# Reshaping a nanobody against a fungal YjgF-like protein

The surface this nanobody covers is largely helical, with leucine and phenylalanine side chains set among glutamates and lysines. It belongs to a YjgF-like protein from Agaricales. All structures and binding outcomes here come from prediction, and none has been measured.

Target sequence: MSTTPTQRHKTSNPYEDKFGYSRAVRKGPFIFVSGTTSIDTSSSSSSSGGTGKVLHPKSAYEQTLVIFSEIVLAIEALGGTKADVVRLRMFVKEEKDGEGVSRALKEFFGSVAPAATMVFGLGFVNPDMKVEIEADAVVL

Starting binder: QVQLVESGGGLVRTGGSLRLSCAASGSNLRILLVKWYRQAPGLQREWIATIILSGRAAYASSVEGRFTGSRENEETVYLYLNNLEPEDTAVYYCEVELYRKADDYWGQGTQVTVSS

Structure prediction before any mutation:
């Protein structure tokens, strides 16, 4: 039986350790990026669970750009590129936040044009979170 | 108009170090992420690093452990090249994505030459 090893990418995001999941997982050409929010892990510098503050708590647009950049970084850590993204699922707290998320999507991924879903009316683990996004990529 | 300027290239001996910079000019610019590439003569352009808004970075396996990206501020990103080898000789380019801009922007490149 021939198998392609599973690669897992973890970061210092405190939820990864707390809930036992990876930032991203690759199996063969497929990369799956976990639901990502705009939390600040830079001040902790380690997996010790620093502040975990939500960056840009008042702006869904800014949160989405942070999230997209984190998603790209996770994909690149597993050998993919931004252009390999084929699917986004965007979970948005309130309908009023949708314009900012849509604008960020167009600006960041407009040239890639992935399949995309946006869903409103969701609660998140931190009340300052307006957006959480998961992504799939295929590297060929 | 947005202008990117790479700098910090030069001639260095094997084992040496350089600091490259990528700076966006044009006022009120905020770098969302920077991708570093290099191109040796006769070879295709190679991605080597990405540095994102938070200062976190990812690296190609060919440079991981030797190159370190860091974010100076919203307009400037550095790439530290350590333990350089002759195989690292190339023109190094940065490509940036900016807030509120859909297009990618590239600089003209900076030459890095590593002598044996």
């Amino acid at each position: 039986m021939s198998t392609t090893p599973t690669q897992r990418h973890k970061t210092s995001n405190p939820y990864e350790d707390k809930f036992g999941y990876s930032r991203a997982v690759r199996k063969g050409p497929f990369i799956f990026v976990s639901g990502t929010t705009s939390i600040d892990t830079s001040s902790s510098s380690s997996s010790s669970g620093g502040t975990g503050k939500v960056l840009h708590p008042k702006s869904a647009y800014e949160q989405t750009l942070v999230i997209f950049s984190e998603i790209v970084l996770a994909i690149e850590a597993l050998g993919g590129t931004k252009a390999d993204v084929v699917r986004l699922r965007m979970f948005v707290k309130e309908e009023k936040d949708g314009e900012g998320v849509s604008r960020a999507l167009k600006e960041f991924f407009g040239s890639v044009a992935p399949a995309a879903t946006m869903v409103f009316g969701l609660g998140f683990v931190n009340p300052d979170m307006k957006v959480e996004i998961e992504a799939d990529a295929v590297v060929l | 108009q947005v202008q990117l300027v790479e700098s910090g290239g030069g001639l260095v001996r094997t084992g040496g170090s350089l600091r490259l910079s990528c700076a966006a000019s044009g006022s009120n610019l905020r770098i969302l992420l920077v991708k570093w590439y290099r191109q040796a003569p006769g070879l295709q352009r190679e991605w080597i690093a990405t540095i994102i808004l938070s200062g976190r970075a990812a690296y190609a396996s060919s440079v991981e452990g030797r190159f370190t990206g860091s974010r100076e501020n919203e307009e400037t990103v550095y790439l530290y090249l350590n333990n350089l080898e002759p195989e690292d000789t190339a023109v190094y380019y940065c490509e940036v994505e900016l807030y509120r801009k859909a297009d990618d922007y590239w600089g003209q490149g900076t030459q890095v030459t590593v002598s044996s």

Numbering runs sequentially along each chain, without an antibody scheme. Each candidate is built on and compared with the template, the best design so far. Mutated residues belong to the binder, and the partners they touch belong to the target.

## L33W, A57Y and E97D

Leu33 in CDR1 rests on the target's Ser69 and Phe108, Ala57 in CDR2 grazes Leu73, and Glu97 in CDR3 pairs with Lys82. How do these mutations affect predicted binding?

Very negatively: no reliable pose emerges. The large rings may crowd the interface, or the shorter aspartate may fall short of the lysine.

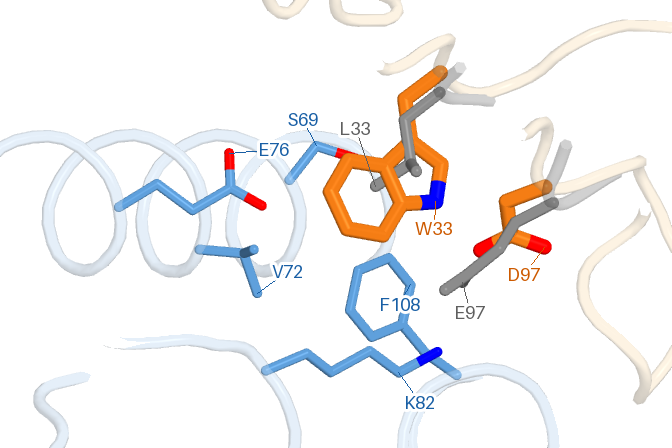
L33W and E97D near Ser69, Lys82 and Phe108, with old side chains gray, new ones orange and target residues blue. The close-ups each come from a single predicted structure, whose polar contacts are dashed; the text counts only contacts that most of the models share.

## L53W, S54Y and R56F

In CDR2, Leu53 skims the target's His56 and Val66, and Ser54 skims Ser42 and Glu70. Arg56 lies against Thr11 and Leu73 and forms a salt bridge with Glu70. Do three aromatics here damage the interface?

Yes, predicted binding suffers badly, with no convincing placement. Phenylalanine cannot keep the salt bridge, and the added bulk may not fit.

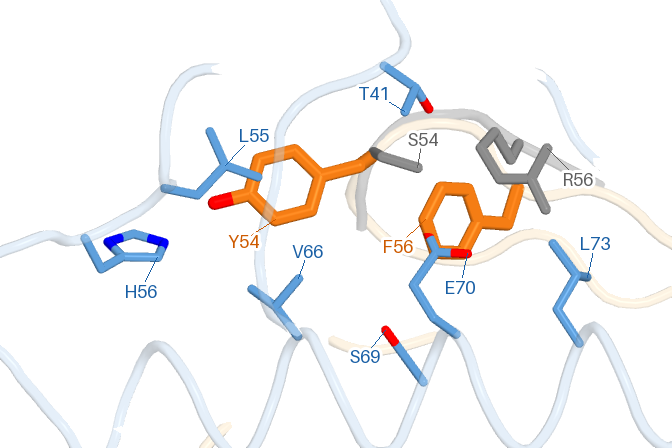
R56F and S54Y overlaid on the template's pose, near the target's Val66, Glu70 and Leu73.

## T50H, I52S and R56H

Thr50 in CDR2 touches the target's Leu73 and hydrogen-bonds to Glu76, Ile52 covers Ser69, Glu70 and Leu73, and Arg56 pairs with Glu70. Would this candidate hurt the binder's grip?

Yes, it is predicted to weaken it greatly, and no dependable complex forms. Serine offers little nonpolar surface, and mostly neutral histidine is probably a poor substitute for arginine.

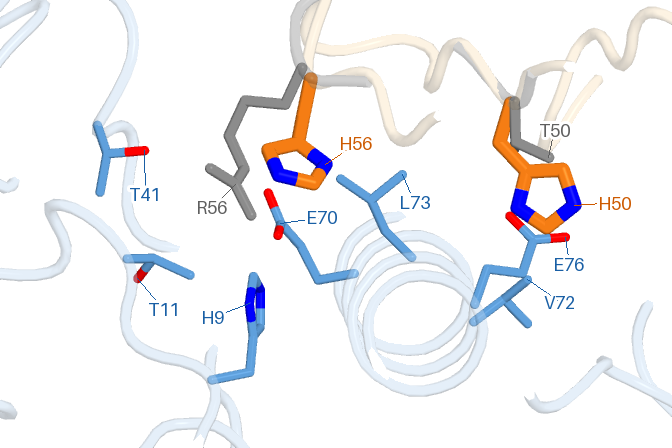
R56H and T50H overlaid on the template's pose, near the target's Glu70, Leu73 and Glu76.

## L33F, S54P and R56K

Leu33 contacts the target's Ser69 and Phe108, Ser54 lightly meets Ser42 and Glu70, and Arg56 bridges to Glu70. Is this a better or a worse binder?

A much worse one in the prediction, without a settled pose. Lysine keeps the charge but lacks arginine's broad hydrogen-bonding tip, though the ring or the rigid proline could equally be responsible.

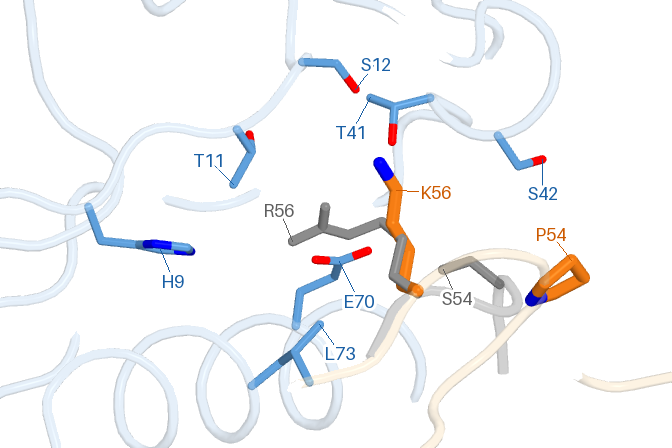
R56K and S54P overlaid on the template's pose, near the target's Thr11, Ser42 and Glu70.

## L53I and A102T

Leu53 only brushes the target's His56 and Val66, as Ala102 in CDR3 does Glu107. Do these mutations strengthen or weaken the complex?

They strengthen the modelled complex, and both enter the template. Ile53 now packs against Val66, Thr102 finds no lasting partner, and the binder's Arg100 leaves Tyr61. Isoleucine's earlier branch may fit this nonpolar spot better, although neither mutation is tested alone.

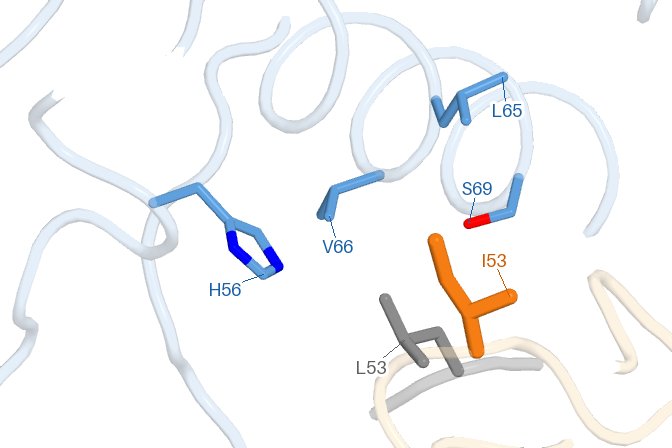
L53I among the target's His56, Leu65, Val66 and Ser69.

## A58N and K101R

Ala58 in CDR2 just reaches the target's Leu73, and Lys101 in CDR3 just reaches Glu107. Gain, loss or no change?

No real change is predicted, so the template stays. Asn58 lies on Leu73 and hydrogen-bonds to its backbone, while Arg101 remains peripheral. The binder's Leu33 loses Phe108 and its framework Trp47 loses Glu76, perhaps cancelling the benefit.

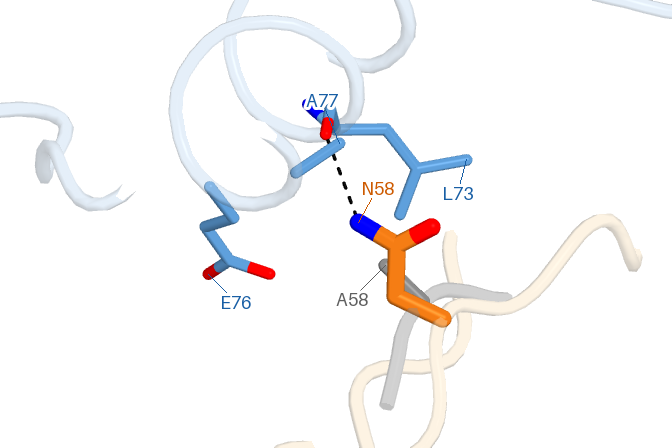
A58N beside the target's Leu73, Glu76 and Ala77.

## A58N, R100G and K101R

Ala58 grazes the target's Leu73, while Arg100 and Lys101 both graze Glu107. How is binding affected when glycine joins the previous pair?

Hardly at all in the prediction, and the template stands. Asn58 bonds to Leu73's backbone and to Glu76, and Gly100's backbone bonds to Tyr61 and Glu107. Possibly offsetting this, the binder's Trp47 leaves Glu76, Glu97 stops packing on Lys82, and Tyr99 loses its hydrogen bond to Glu62.

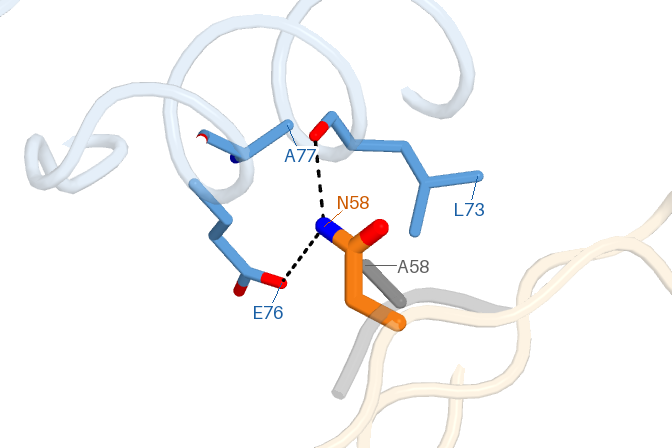
A58N with the target's Leu73, Glu76 and Ala77.

## I52T, A58N and K101R

Ile52 spans the target's Ser69, Glu70 and Leu73, while Ala58 and Lys101 make glancing contact with Leu73 and Glu107. Does this combination damage the interface?

Yes, predicted binding suffers heavily. Asn58 makes both hydrogen bonds, but Thr52 no longer reaches Glu70. The binder's Lys35 and Trp47 lose Glu76, and Thr50 loses Leu73. Since the other two mutations together are neutral, I52T accounts for the drop in this setting, perhaps by loosening the surrounding packing.

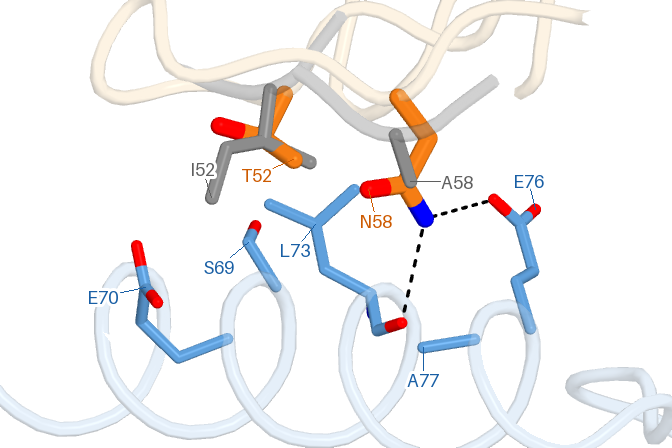
I52T and A58N beside the target's Ser69, Glu70, Leu73 and Glu76.

## L33Y, I52V and Y99F

Leu33 leans on the target's Phe108, and Ile52 on Ser69, Glu70 and Leu73. Tyr99 in CDR3 lies against Tyr61, Glu62 and Leu65, hydrogen-bonding to Glu62. Would these mutations hurt the grip?

Yes, it is expected to weaken sharply, and no credible pose remains. A ring at binder position 33 again accompanies a collapse, suggesting limited room, though the smaller valine and the missing hydroxyl may contribute.

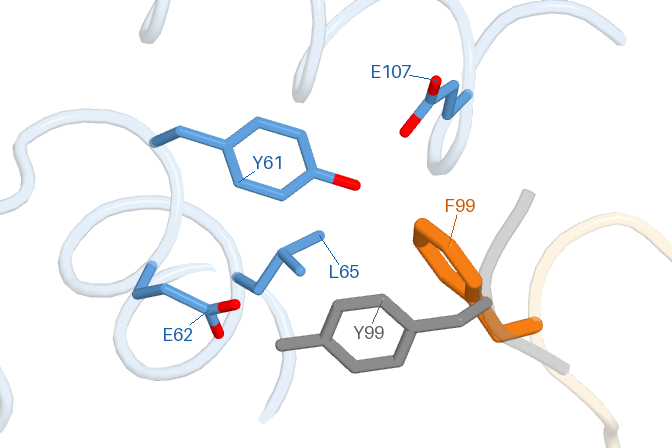
Y99F near the target's Tyr61, Glu62 and Leu65.

## A57T, E97T and R100G

Ala57 skims the target's Leu73, Glu97 forms a salt bridge with Lys82, and Arg100 skims Glu107. Do these mutations make a better or a worse binder?

A better one by prediction, and all three are carried forward. Thr57 stays marginal, Thr97 settles against Phe108, and Gly100's backbone bonds to Tyr61. The binder's Leu32 gains Ser69, and Tyr99 switches its hydrogen bond from Glu62 to His56. Smaller side chains may let CDR3 sit closer, though R100G brings no net gain in its earlier combination.

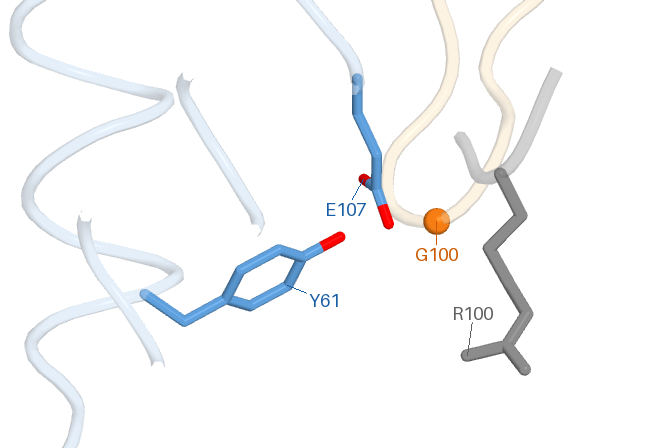
R100G beside the target's Tyr61 and Glu107.

## S54G, Y99R and G100D

Ser54 now hydrogen-bonds to the target's Glu70, Tyr99 bonds to His56 and covers Glu62 and Leu65, and Gly100 bonds to Tyr61. Does this candidate strengthen or weaken the complex?

It weakens the predicted complex and is set aside. Gly54 loses steady contact. Arg99 pairs with Glu62, but the binder's Arg30 loses that partner, and Leu32 leaves Ser69 and Phe108. Asp100 pairs with Arg103 yet sits near the like-charged Glu107. The new salt bridges apparently do not repay these costs.

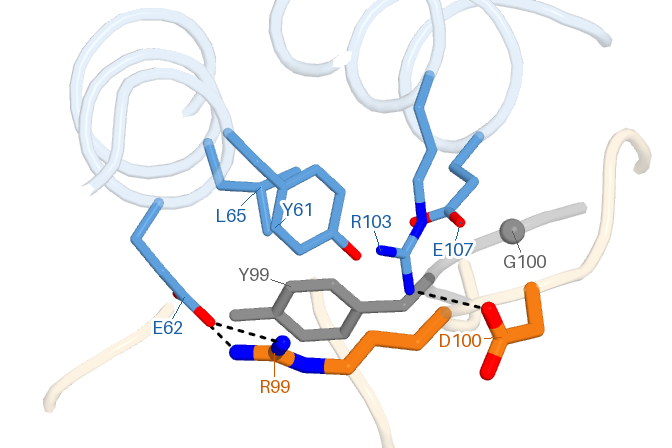
Y99R and G100D near the target's Glu62, Arg103 and Glu107, with the old binder overlaid on the new pose.

## I52T, A58N and Y99K

Ile52 touches the target's Ser69, Glu70 and Leu73, Ala58 rests on Leu73, and Tyr99 engages His56, Glu62 and Leu65. Gain, loss or no change?

A predicted gain, and this becomes the template. The pose shifts: Thr52 keeps Ser69 and Leu73, Asn58 bonds to Leu73's backbone and Glu76, and Lys99 lies against Tyr61. The binder's Ile53 adds Leu65, Thr97 bonds to Lys82 and Gly100 to Glu107, although CDR1 loses some packing. I52T, costly earlier, may be accommodated by the shifted pose.

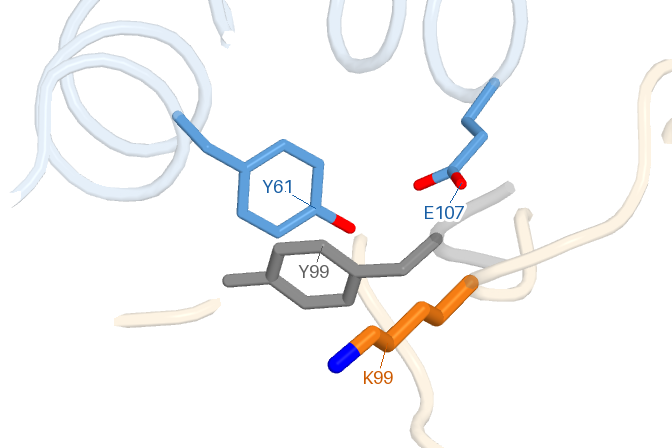
Y99K near the target's Tyr61 and Glu107, with the old binder overlaid on the new pose.

## R56Y and T102Q

Arg56 bonds to the target's Thr41, pairs with Glu70 and lies along Leu73. Thr102 touches Lys106 and shares a backbone hydrogen bond with Ser111. How is predicted binding affected?

Very negatively, with no trustworthy pose. Every candidate replacing Arg56 collapses, suggesting that its combined reach, charge and hydrogen bonding matter, though it is never mutated alone.

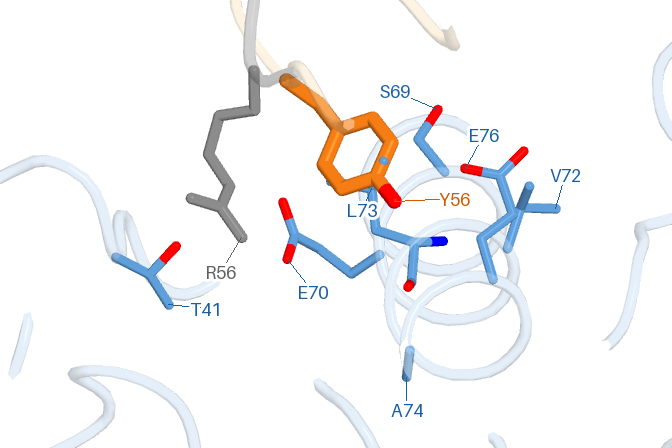
R56Y overlaid on the template's pose, near the target's Thr41, Glu70 and Leu73.

## L32V, N58F and G100N

Leu32 in CDR1 contacts the target's Leu65, Asn58 bonds to Leu73 and Glu76, and Gly100 bonds to Glu107. Do these mutations damage the interface?

Yes, binding likely suffers in the prediction. The binder docks differently, with Val32 on Asp40, Asn100 on Lys53, and Phe58 across Ser69, Val72, Leu73 and Phe108. The ring's broad packing seemingly cannot replace the original hydrogen-bonded arrangement.

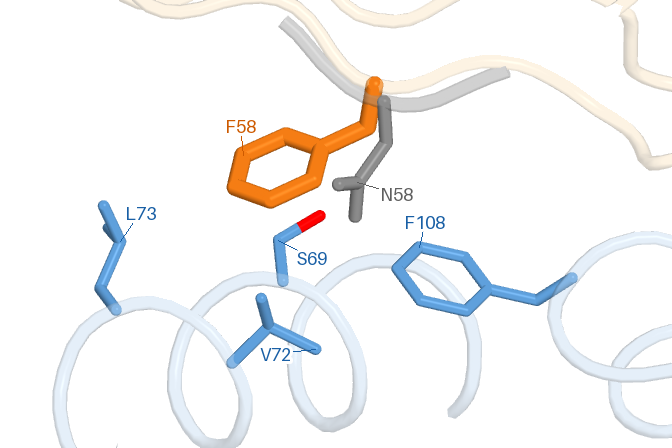
N58F near the target's Val72, Leu73 and Phe108, with the old binder overlaid on the new pose.

## R30F and T52Y

Arg30 in CDR1 forms a salt bridge with the target's Glu62, and Thr52 sits on Ser69 and Leu73. Would two aromatics hurt the grip?

Yes, the modelled grip weakens greatly. Phe30 finds no stable partner. Tyr52 reaches Val72, Leu73 and Glu76, but the binder's Thr50 and Asn58 lose their packing on Leu73, and Asn58 its bond to Glu76. Displaced neighbours and the lost salt bridge probably outweigh the contacts gained.

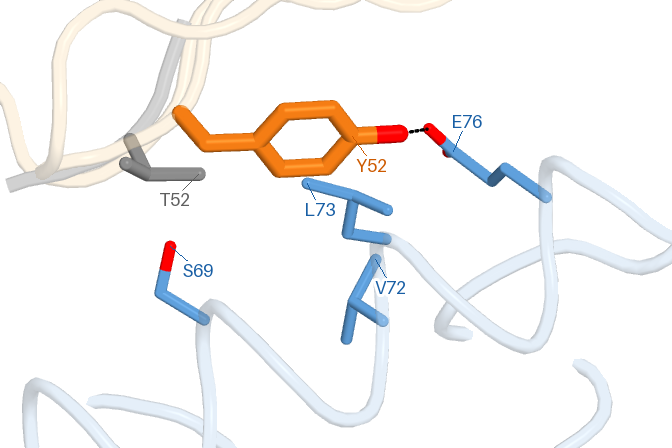
T52Y among the target's Ser69, Val72, Leu73 and Glu76.

## T50A, I53E and G100Y

Thr50 touches the target's Leu73 and bonds to Glu76, Ile53 covers Leu65 and Val66, and Gly100 bonds to Glu107. Is the result a better or a worse binder?

A far worse one, as computed. In a different pose, Ala50 meets Ala77, while Glu53 and Tyr100 hold no steady contact. Alanine lacks the bonding hydroxyl, and glutamate probably suits a nonpolar patch on an acidic helix poorly.

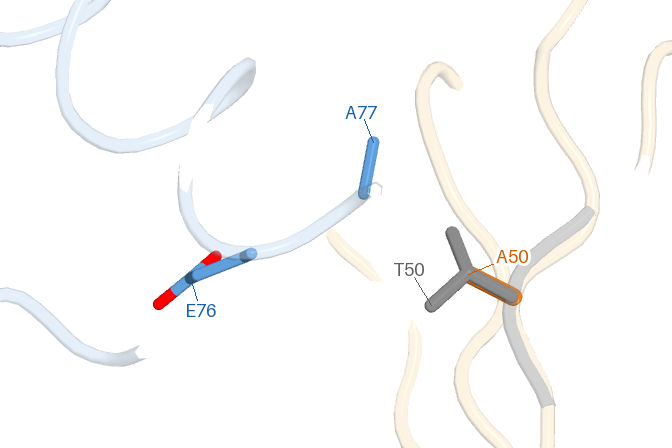
T50A near the target's Glu76 and Ala77, with the old binder overlaid on the new pose.

## What this target wants

The best design carries I52T, L53I, A57T, A58N, E97T, Y99K, R100G and A102T. Its interface is confidently modelled, and it is predicted to bind far better than the starting nanobody.

Best design: QVQLVESGGGLVRTGGSLRLSCAASGSNLRILLVKWYRQAPGLQREWIATITISGRTNYASSVEGRFTGSRENEETVYLYLNNLEPEDTAVYYCEVTLKGKTDDYWGQGTQVTVSS

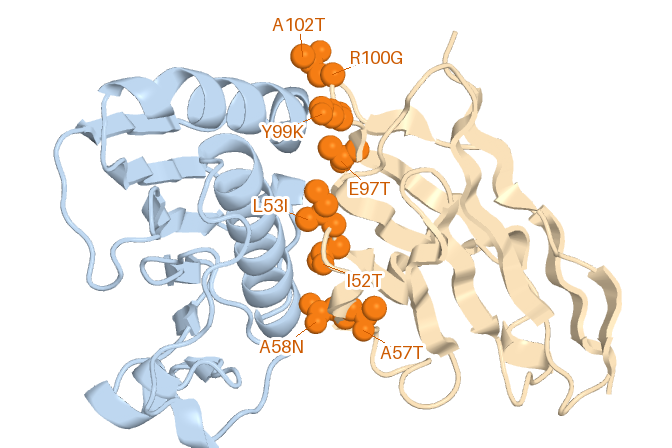
The final complex, with the target pale blue, the binder pale orange and side chains that differ from the start as orange spheres.

The predictions favor arginines at binder positions 30 and 56, pairing with the target's Glu62 and Glu70. Aliphatic side chains suit the nonpolar patch: the binder's Leu32 and Ile53 on Leu65 and Val66, and Leu33 on Phe108. Around the target's Leu73 and Glu76, compact residues that both pack and hydrogen-bond do well, namely Thr50 and Asn58, supported by Trp47. Position 52 takes isoleucine or, depending on context, threonine.

In CDR3, the predictions favor Thr97 between the target's Lys82 and Phe108, Lys99 against Tyr61, and backbone bonds from Gly100 to Glu107 and Thr102 to Ser111. The binder's Asp104 supplies a salt bridge to Lys82.

They disfavor replacing either arginine, adding aromatics to CDR1 or CDR2, putting an acid at position 53, and enlarging Gly100. Because the mutations come in groups, these are tendencies rather than verdicts on single residues.